Nanobody mutations against a Spirochaetales nucleotidyltransferase domain

The target is a nucleotidyltransferase domain-containing protein from Spirochaetales, possibly just one domain of it. The nanobody's site spans helix, strand and loop. All structures and binding effects here are computed, with nothing measured.

Target: MNGSAYVDTEREQAYEALLRERVLSLCAGLPCTIYLFGSRARKQARRSSDFDIGIEGLDAQTFRRLKIALQDWLEESPIPHTIDVIDFSHADPVFVIHVKKDAIIWKKS

Starting nanobody: QVQLVESGGGLVQAGGTLKLSCAASGSTVSDLLMAWYRQAPGKQRELVASIGTDGSTIYADSVKGRFTISKDNAENTLYLRMNSLKPEDTAVYYCKAIPIEDPGGEGYWGQGTQVTVSS

Modelled complex:
């Protein structure tokens, strides 16, 4: 099956919108910036692609609690994909600089 | 495990050119964010140039226009072409690789290659 060349863009856009709405809700009132990055930000996603989320401006404990809450919510959601949530405040600075070039900002501080 | 081996360093006169190589094994360079760092005696290690998995590049201001970072996927090797070398470029040059799937990790370092630029 050659499924990697086939993307259901309407369904995938609905998943992204649902994820974005949840992330914004969980982060409401927090002093952070939220990025979508990776293949979905570059519009190169395949059907099996994860969502890559970067969060900047939180201490490590707050980030970890938010990551867990988002992952728990995802398990109950209709989204069939996993999420990779990266702490941009504590990741390798060279990595962050490179992925931000194509990232979409979902929330500014 | 990713292993990195630098080569191509040496002694060169100011204004000269060198090409450094960093041969990677244990992973494909197309899956690695890669960078060159340098460390002069008594100084902190500093970023020289980096290249993303999409081929995008970043240069330190001190080397812009003189140095070029590139990857060769067929040779699984990272390069740094250094033109118009200055005595201030004298340092040990280190290759670094960060797997795209483990961006929070420490990454992998080579052992370094010495570049000496005489006036």
């Amino acid at each position: 099956m050659n499924g990697s060349a086939y993307v259901d863009t309407e369904r995938e856009q609905a998943y992204e919108a649902l994820l974005r709405e949840r992330v914004l809700s969980l982060c409401a009132g927090l002093p952070c910036t939220i990025y979508l990055f990776g293949s979905r930000a570059r519009k190169q996603a395949r059907r099996s692609s994860d969502f890559d989320i970067g969060i900047e401006g939180l201490d490590a404990q707050t980030f970890r609690r938010l990551k867990i809450a988002l992952q728990d919510w995802l398990e109950e959601s209709p989204i069939p994909h996993t999420i990779d949530v990266i702490d941009f405040s504590h990741a390798d600075p060279v990595f962050v600089i490179h992925v931000k070039k194509d990232a979409i900002i979902w929330k500014k501080s | 495990q990713v292993q990195l081996v630098e080569s191509g360093g040496g002694l060169v006169q100011a204004g000269g050119t060198l090409k450094l190589s960093c041969a990677a094994s244990g992973s494909t360079v197309s899956d690695l964010l890669m960078a060159w760092y340098r460390q002069a005696p008594g100084k902190q290690r500093e970023l020289v140039a980096s290249i993303g998995t999409d081929g995008s590049t970043i240069y330190a201001d001190s080397v812009k226009g003189r140095f070029t970072i590139s990857k060769d996927n067929a040779e699984n090797t990272l390069y740094l072409r250094m033109n118009s070398l200055k005595p201030e470029d004298t340092a040990v040059y280190y290759c670094k690789a960060i797997p795209i799937e483990d961006p929070g990790g420490e990454g992998y370092w080579g052992q370094g290659t010495q570049v000496t630029v005489s006036s």

Numbering is sequential along each chain, with no antibody scheme. Each mutant is made from, and compared with, the best design so far, called the parent.

Mutant 1. Pro103 to Asp replaces a CDR3 residue resting on the target's Ile86 and Phe95. Against the parent, this mutant loses on predicted affinity. It has no reliable pose, but a charge probably suits those nonpolar neighbours poorly.

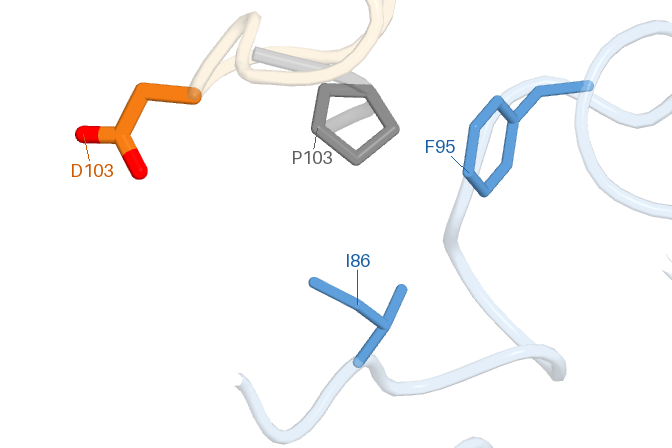
Pro103 to Asp, laid onto the earlier pose near Ile86 and Phe95, with the old side chain gray, the new one orange and target residues blue. Each close-up shows one of several predicted models, with close polar atoms joined by dashes; the text follows the consensus of the predictions, so the two can differ.

Mutant 2. Ser56 to Asp changes a CDR2 residue that hydrogen-bonds to the target's His98 and Lys101. The mutant is predicted to outbind the parent. Asp56 lies against Lys101 and forms a salt bridge with it, which plausibly helps. This becomes the parent.

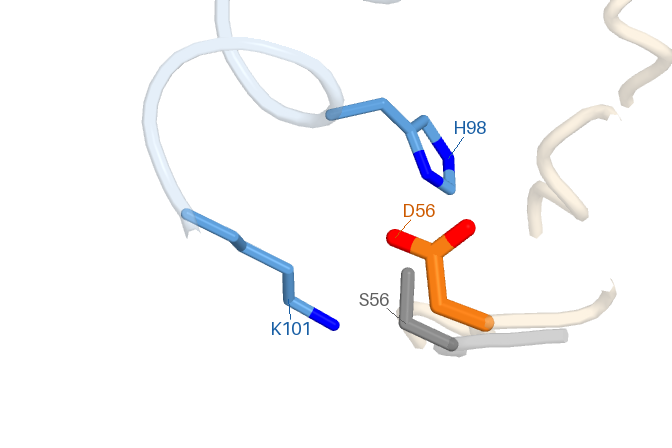
Ser56 to Asp, with the target's His98 and Lys101.

Mutant 3. Ile98 to Asn, in CDR3, swaps a side chain that leans on the target's Asp92. Predicted affinity is badly compromised. No dependable pose emerges, though isoleucine's nonpolar bulk may be needed to seat the loop.

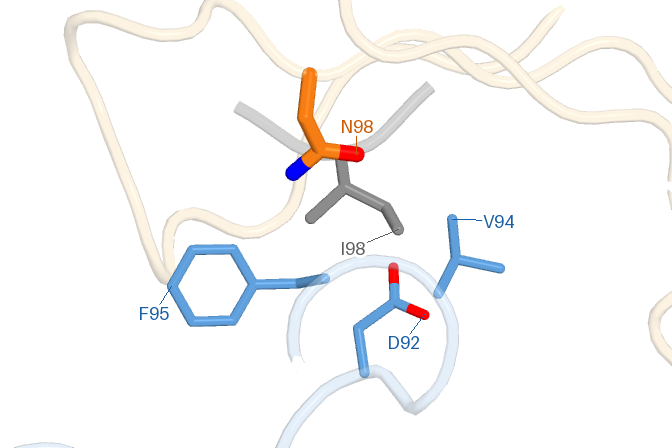
Ile98 to Asn, with the target's Asp92, Val94 and Phe95.

Mutant 4. Lys96 to Asn alters the CDR3 residue that forms a salt bridge with the target's Asp92. Computed affinity ends up far below the parent's, and the placement is uncertain. A short, neutral amide cannot reproduce that charge pair, which is the likely cost.

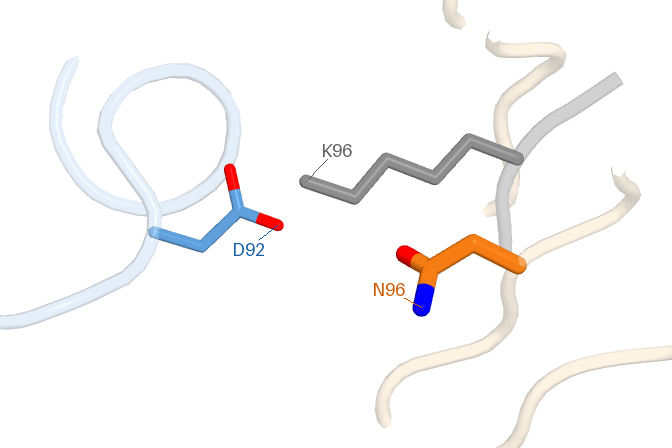
Lys96 to Asn, with the target's Asp92.

Mutant 5. Leu33 to Met changes a CDR1 residue touching the target's Val94, Phe95 and His98. It roughly ties the parent on predicted affinity. Met33 keeps Phe95 and His98 while the binder's Ile98 picks up Val94, so the patch seems similarly covered. Leu33 stays.

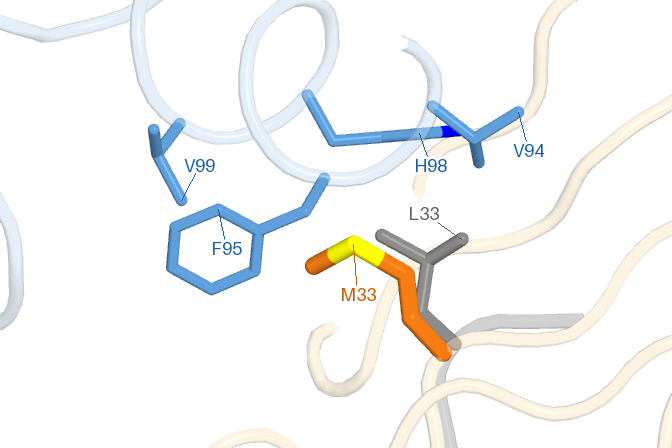
Leu33 to Met, with the target's Val94, Phe95, His98 and Val99.

Mutant 6. Asp56 to Glu lengthens the binder side chain paired with the target's Lys101. The mutant is expected to underperform the parent by a wide margin, and it has no trustworthy pose. The charge is unchanged, so geometry presumably matters here.

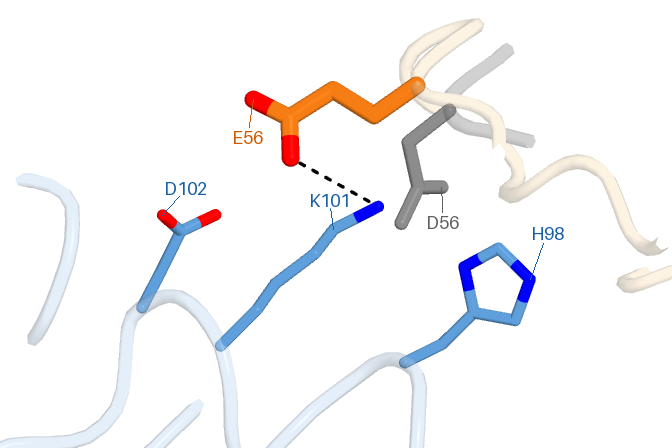
Asp56 to Glu, with the target's His98, Lys101 and Asp102.

Mutant 7. Gly52 to Leu adds a side chain where CDR2 only grazes the target's His98. Modelled affinity is severely compromised. The pose is too uncertain for contacts to explain why, and Gly52 stays.

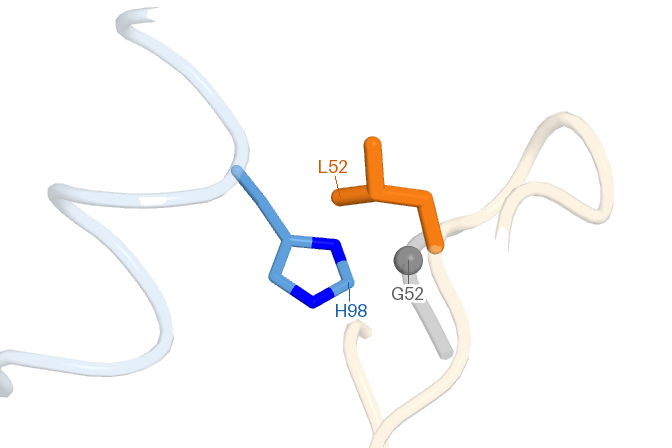
Gly52 to Leu, with the target's His98.

Mutant 8. Gly104 to Tyr changes a CDR3 position that just brushes the target's Ala91. Predicted affinity improves over the parent. Tyr104 lies against the target's Asp87, His90 and Ala91 and hydrogen-bonds to the Asp87 backbone, while the binder's Pro103 gains contact with Ala91. The ring probably anchors the loop on previously unused surface. The new parent carries Asp56 and Tyr104.

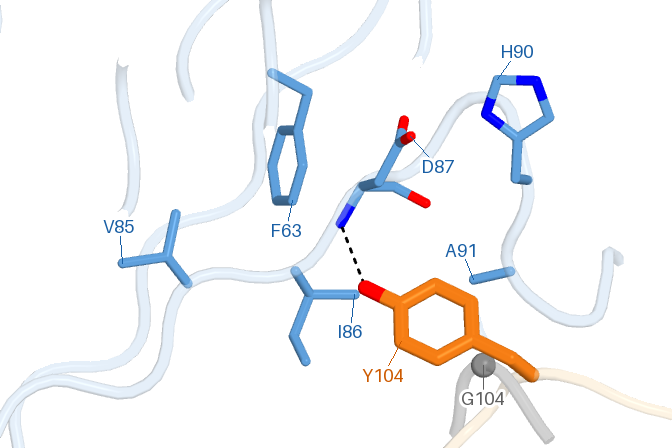
Gly104 to Tyr, with target residues including Asp87, His90 and Ala91.

Mutant 9. Pro103 to Glu replaces a binder residue that now touches the target's Ile86, Ala91 and Phe95 and shares a backbone hydrogen bond with Asp92. The mutant loses on computed affinity. Glu103 keeps all of these except Ala91, and the binder's Asp56 regains a salt bridge to the target's Lys101 that this parent's model lacks. A carboxylate on nonpolar surface likely outweighs that gain.

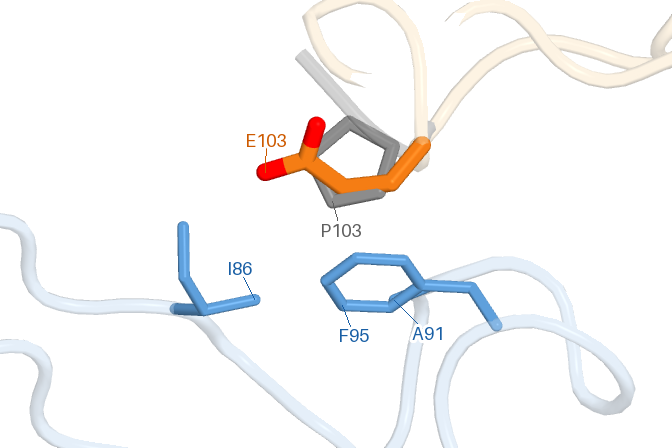
Pro103 to Glu, with the target's Ile86, Ala91 and Phe95.

Mutant 10. Ile58 to Leu reshapes a CDR2 side chain resting on the target's Ile97 and His98. The mutant is predicted to about match the parent. Leu58 keeps both contacts and also reaches the target's Lys101, suggesting either aliphatic shape fits. Ile58 stays.

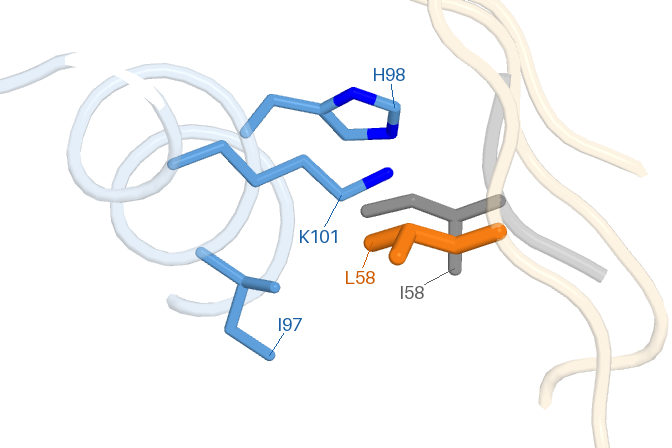
Ile58 to Leu, with the target's Ile97, His98 and Lys101.

Mutant 11. Asp56 to Tyr changes a binder residue that, in this parent, touches the target's His98 and Lys101 and hydrogen-bonds to the histidine. Predicted affinity is essentially conserved. Tyr56 contacts only Lys101, but the binder's Asp54 now forms a salt bridge with that lysine, perhaps compensating. Asp56 stays.

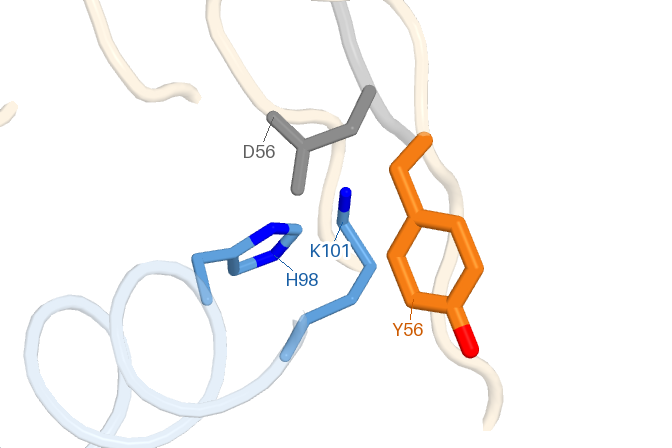
Asp56 to Tyr, with the target's His98 and Lys101.

Mutant 12. Pro103 to Asn puts an amide where the binder meets the target's Ile86, Ala91, Phe95 and the Asp92 backbone. Expected affinity is greatly diminished. Asn103 holds no lasting contact, although the binder's Asp56 pairs with the target's Lys101. Even uncharged, a polar residue seems a poor substitute for proline's rigid, nonpolar ring.

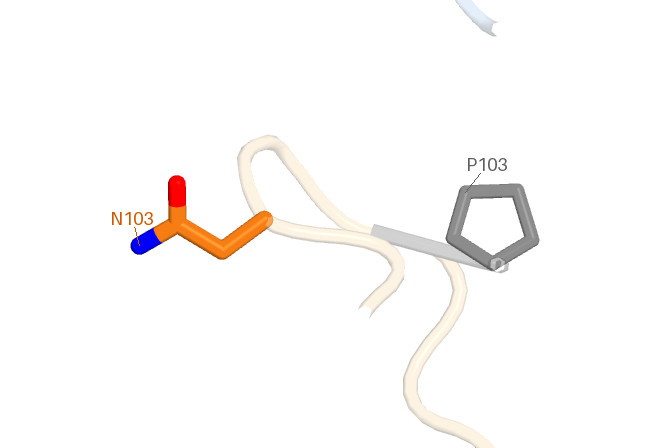
Pro103 to Asn, with the old binder laid onto the new pose and no target residue close enough to draw.

Mutant 13. Glu101 to Ser changes a CDR3 residue with no persistent target contact. The result is roughly a tie on predicted affinity. Ser101 also stays clear of the target, which probably explains it, and a salt bridge from the binder's Asp56 to the target's Lys101 brings no evident benefit. Glu101 stays.

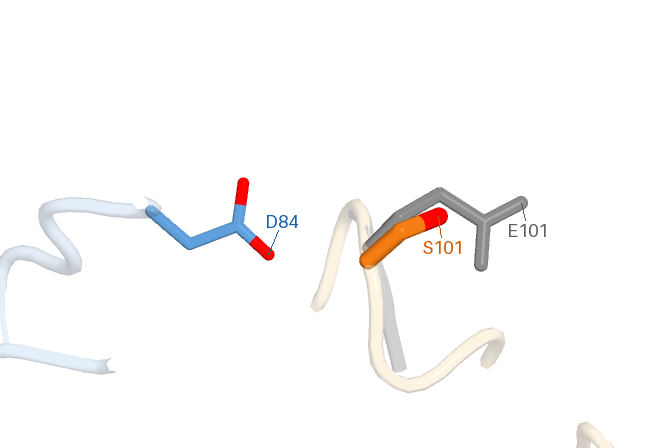
Glu101 to Ser, with the target's Asp84.

Mutant 14. Tyr104 to Phe removes the hydroxyl from the binder ring that touches the target's Asp87, His90 and Ala91. The mutant underperforms the parent in predicted binding. Phe104 keeps His90 and Ala91 but loses Asp87, including the hydrogen bond to its backbone. The hydroxyl therefore appears to contribute beyond what the ring provides.

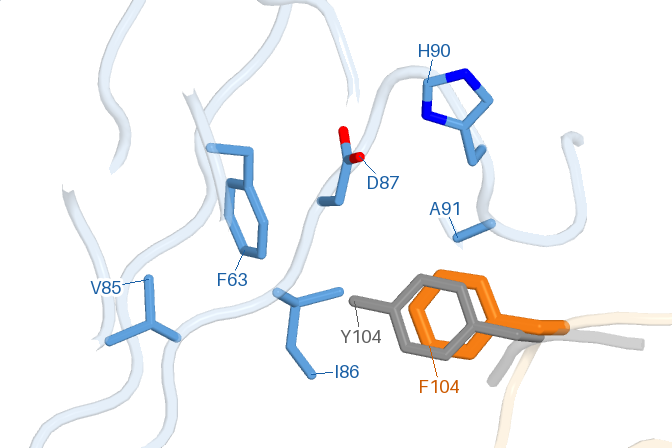
Tyr104 to Phe, with target residues including Asp87, His90 and Ala91.

Mutant 15. Pro103 to Ser puts a small polar residue at the binder's contact with the target's Ile86, Ala91, Asp92 and Phe95. Computed affinity is heavily compromised. Ser103 retains only Phe95 and loses the backbone hydrogen bond. Elsewhere, the binder's Ile98 reaches Phe95 and its Asp56 pairs with the target's Lys101, but these apparently cannot replace proline's fit.

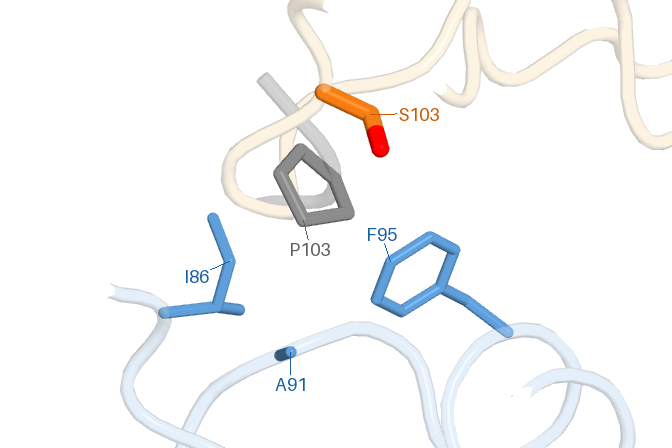
Pro103 to Ser, with the target's Ile86, Ala91 and Phe95.

Mutant 16. Ser50 to Ile replaces a CDR2 residue that touches and hydrogen-bonds to the target's His98. Predicted affinity stays near the parent's. Ile50 contacts the target's Val94 and Ile97 instead. The binder's Ala35, Tyr37 and Ile98 also gain Val94, while its Leu47 loses Val94 and its Pro103 loses Ala91. This looks like an even trade of polar for nonpolar contact, and Ser50 stays.

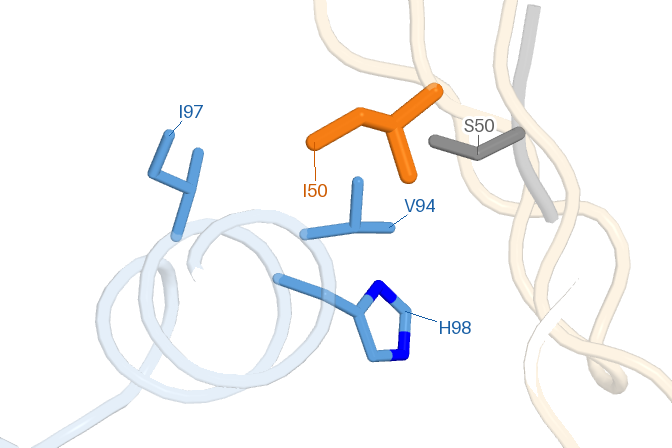
Ser50 to Ile, with the target's Val94, Ile97 and His98.

Mutant 17. Gly52 to Leu again fills the CDR2 position that skims the target's His98, now in a parent carrying Tyr104. The mutant wins on predicted affinity. Leu52 settles against His98, the binder's Asp56 forms its salt bridge with the target's Lys101, and its Asp54 no longer sits near the target's like-charged Asp102. Only Tyr104 separates this from mutant 7, so a better-anchored CDR3 may let the interface accommodate leucine. This becomes the parent.

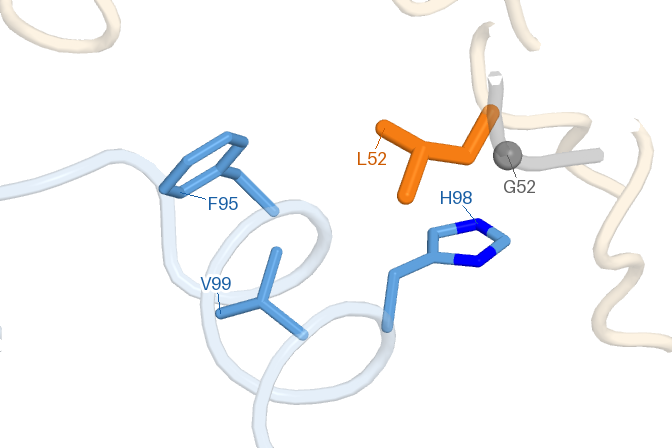
Gly52 to Leu, with the target's Phe95, His98 and Val99.

Mutant 18. Ile51 to Tyr enlarges a CDR2 residue in marginal contact with the target's His98. It is predicted to bind about as well as the parent. Tyr51 is equally peripheral, which may be why. The binder's Asp54 loses a salt bridge to the target's Arg42, its Asp56 loses packing against Lys101, and its Pro103 loses Ala91, all without evident cost. Ile51 stays.

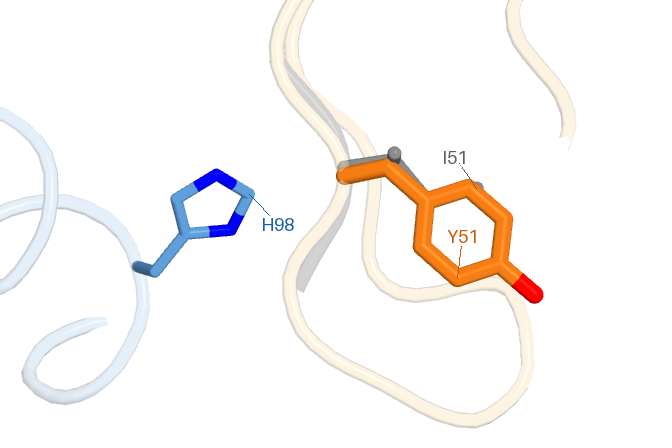
Ile51 to Tyr, with the target's His98.

The best design is mutant 17, combining Ser56 to Asp, Gly104 to Tyr and Gly52 to Leu. It is predicted to bind far better than the starting nanobody, with moderate confidence in the modelled interface.

Final nanobody: QVQLVESGGGLVQAGGTLKLSCAASGSTVSDLLMAWYRQAPGKQRELVASILTDGDTIYADSVKGRFTISKDNAENTLYLRMNSLKPEDTAVYYCKAIPIEDPYGEGYWGQGTQVTVSS

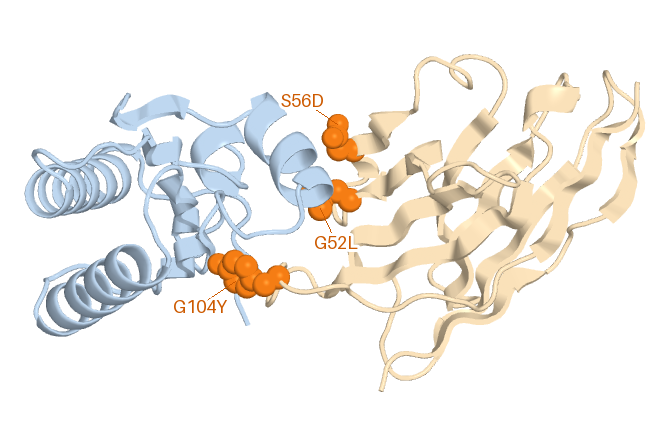
The whole final complex, with the target pale blue, the binder pale orange and the side chains that differ from the start as orange spheres.

For this target, the predictions favor a firmly seated CDR3. That means Pro103 on the target's Ile86, Ala91 and Phe95, Tyr104 hydrogen-bonded to the target's Asp87 backbone, and Lys96 and Ile98 at the target's Asp92. They disfavor Asp, Glu, Asn or Ser at binder position 103, Asn at 96 or 98, and Phe at 104.

The target helix spanning Val94 to Lys101 is more accommodating. The predictions accept Leu or Met at binder position 33, Ile or Leu at 58, and Ser or Ile at 50. Facing the target's Lys101, they favor Asp at binder position 56, tolerate Tyr and strongly disfavor Glu. Against the target's His98, they favor Leu at binder position 52, but only with Tyr104 already in place.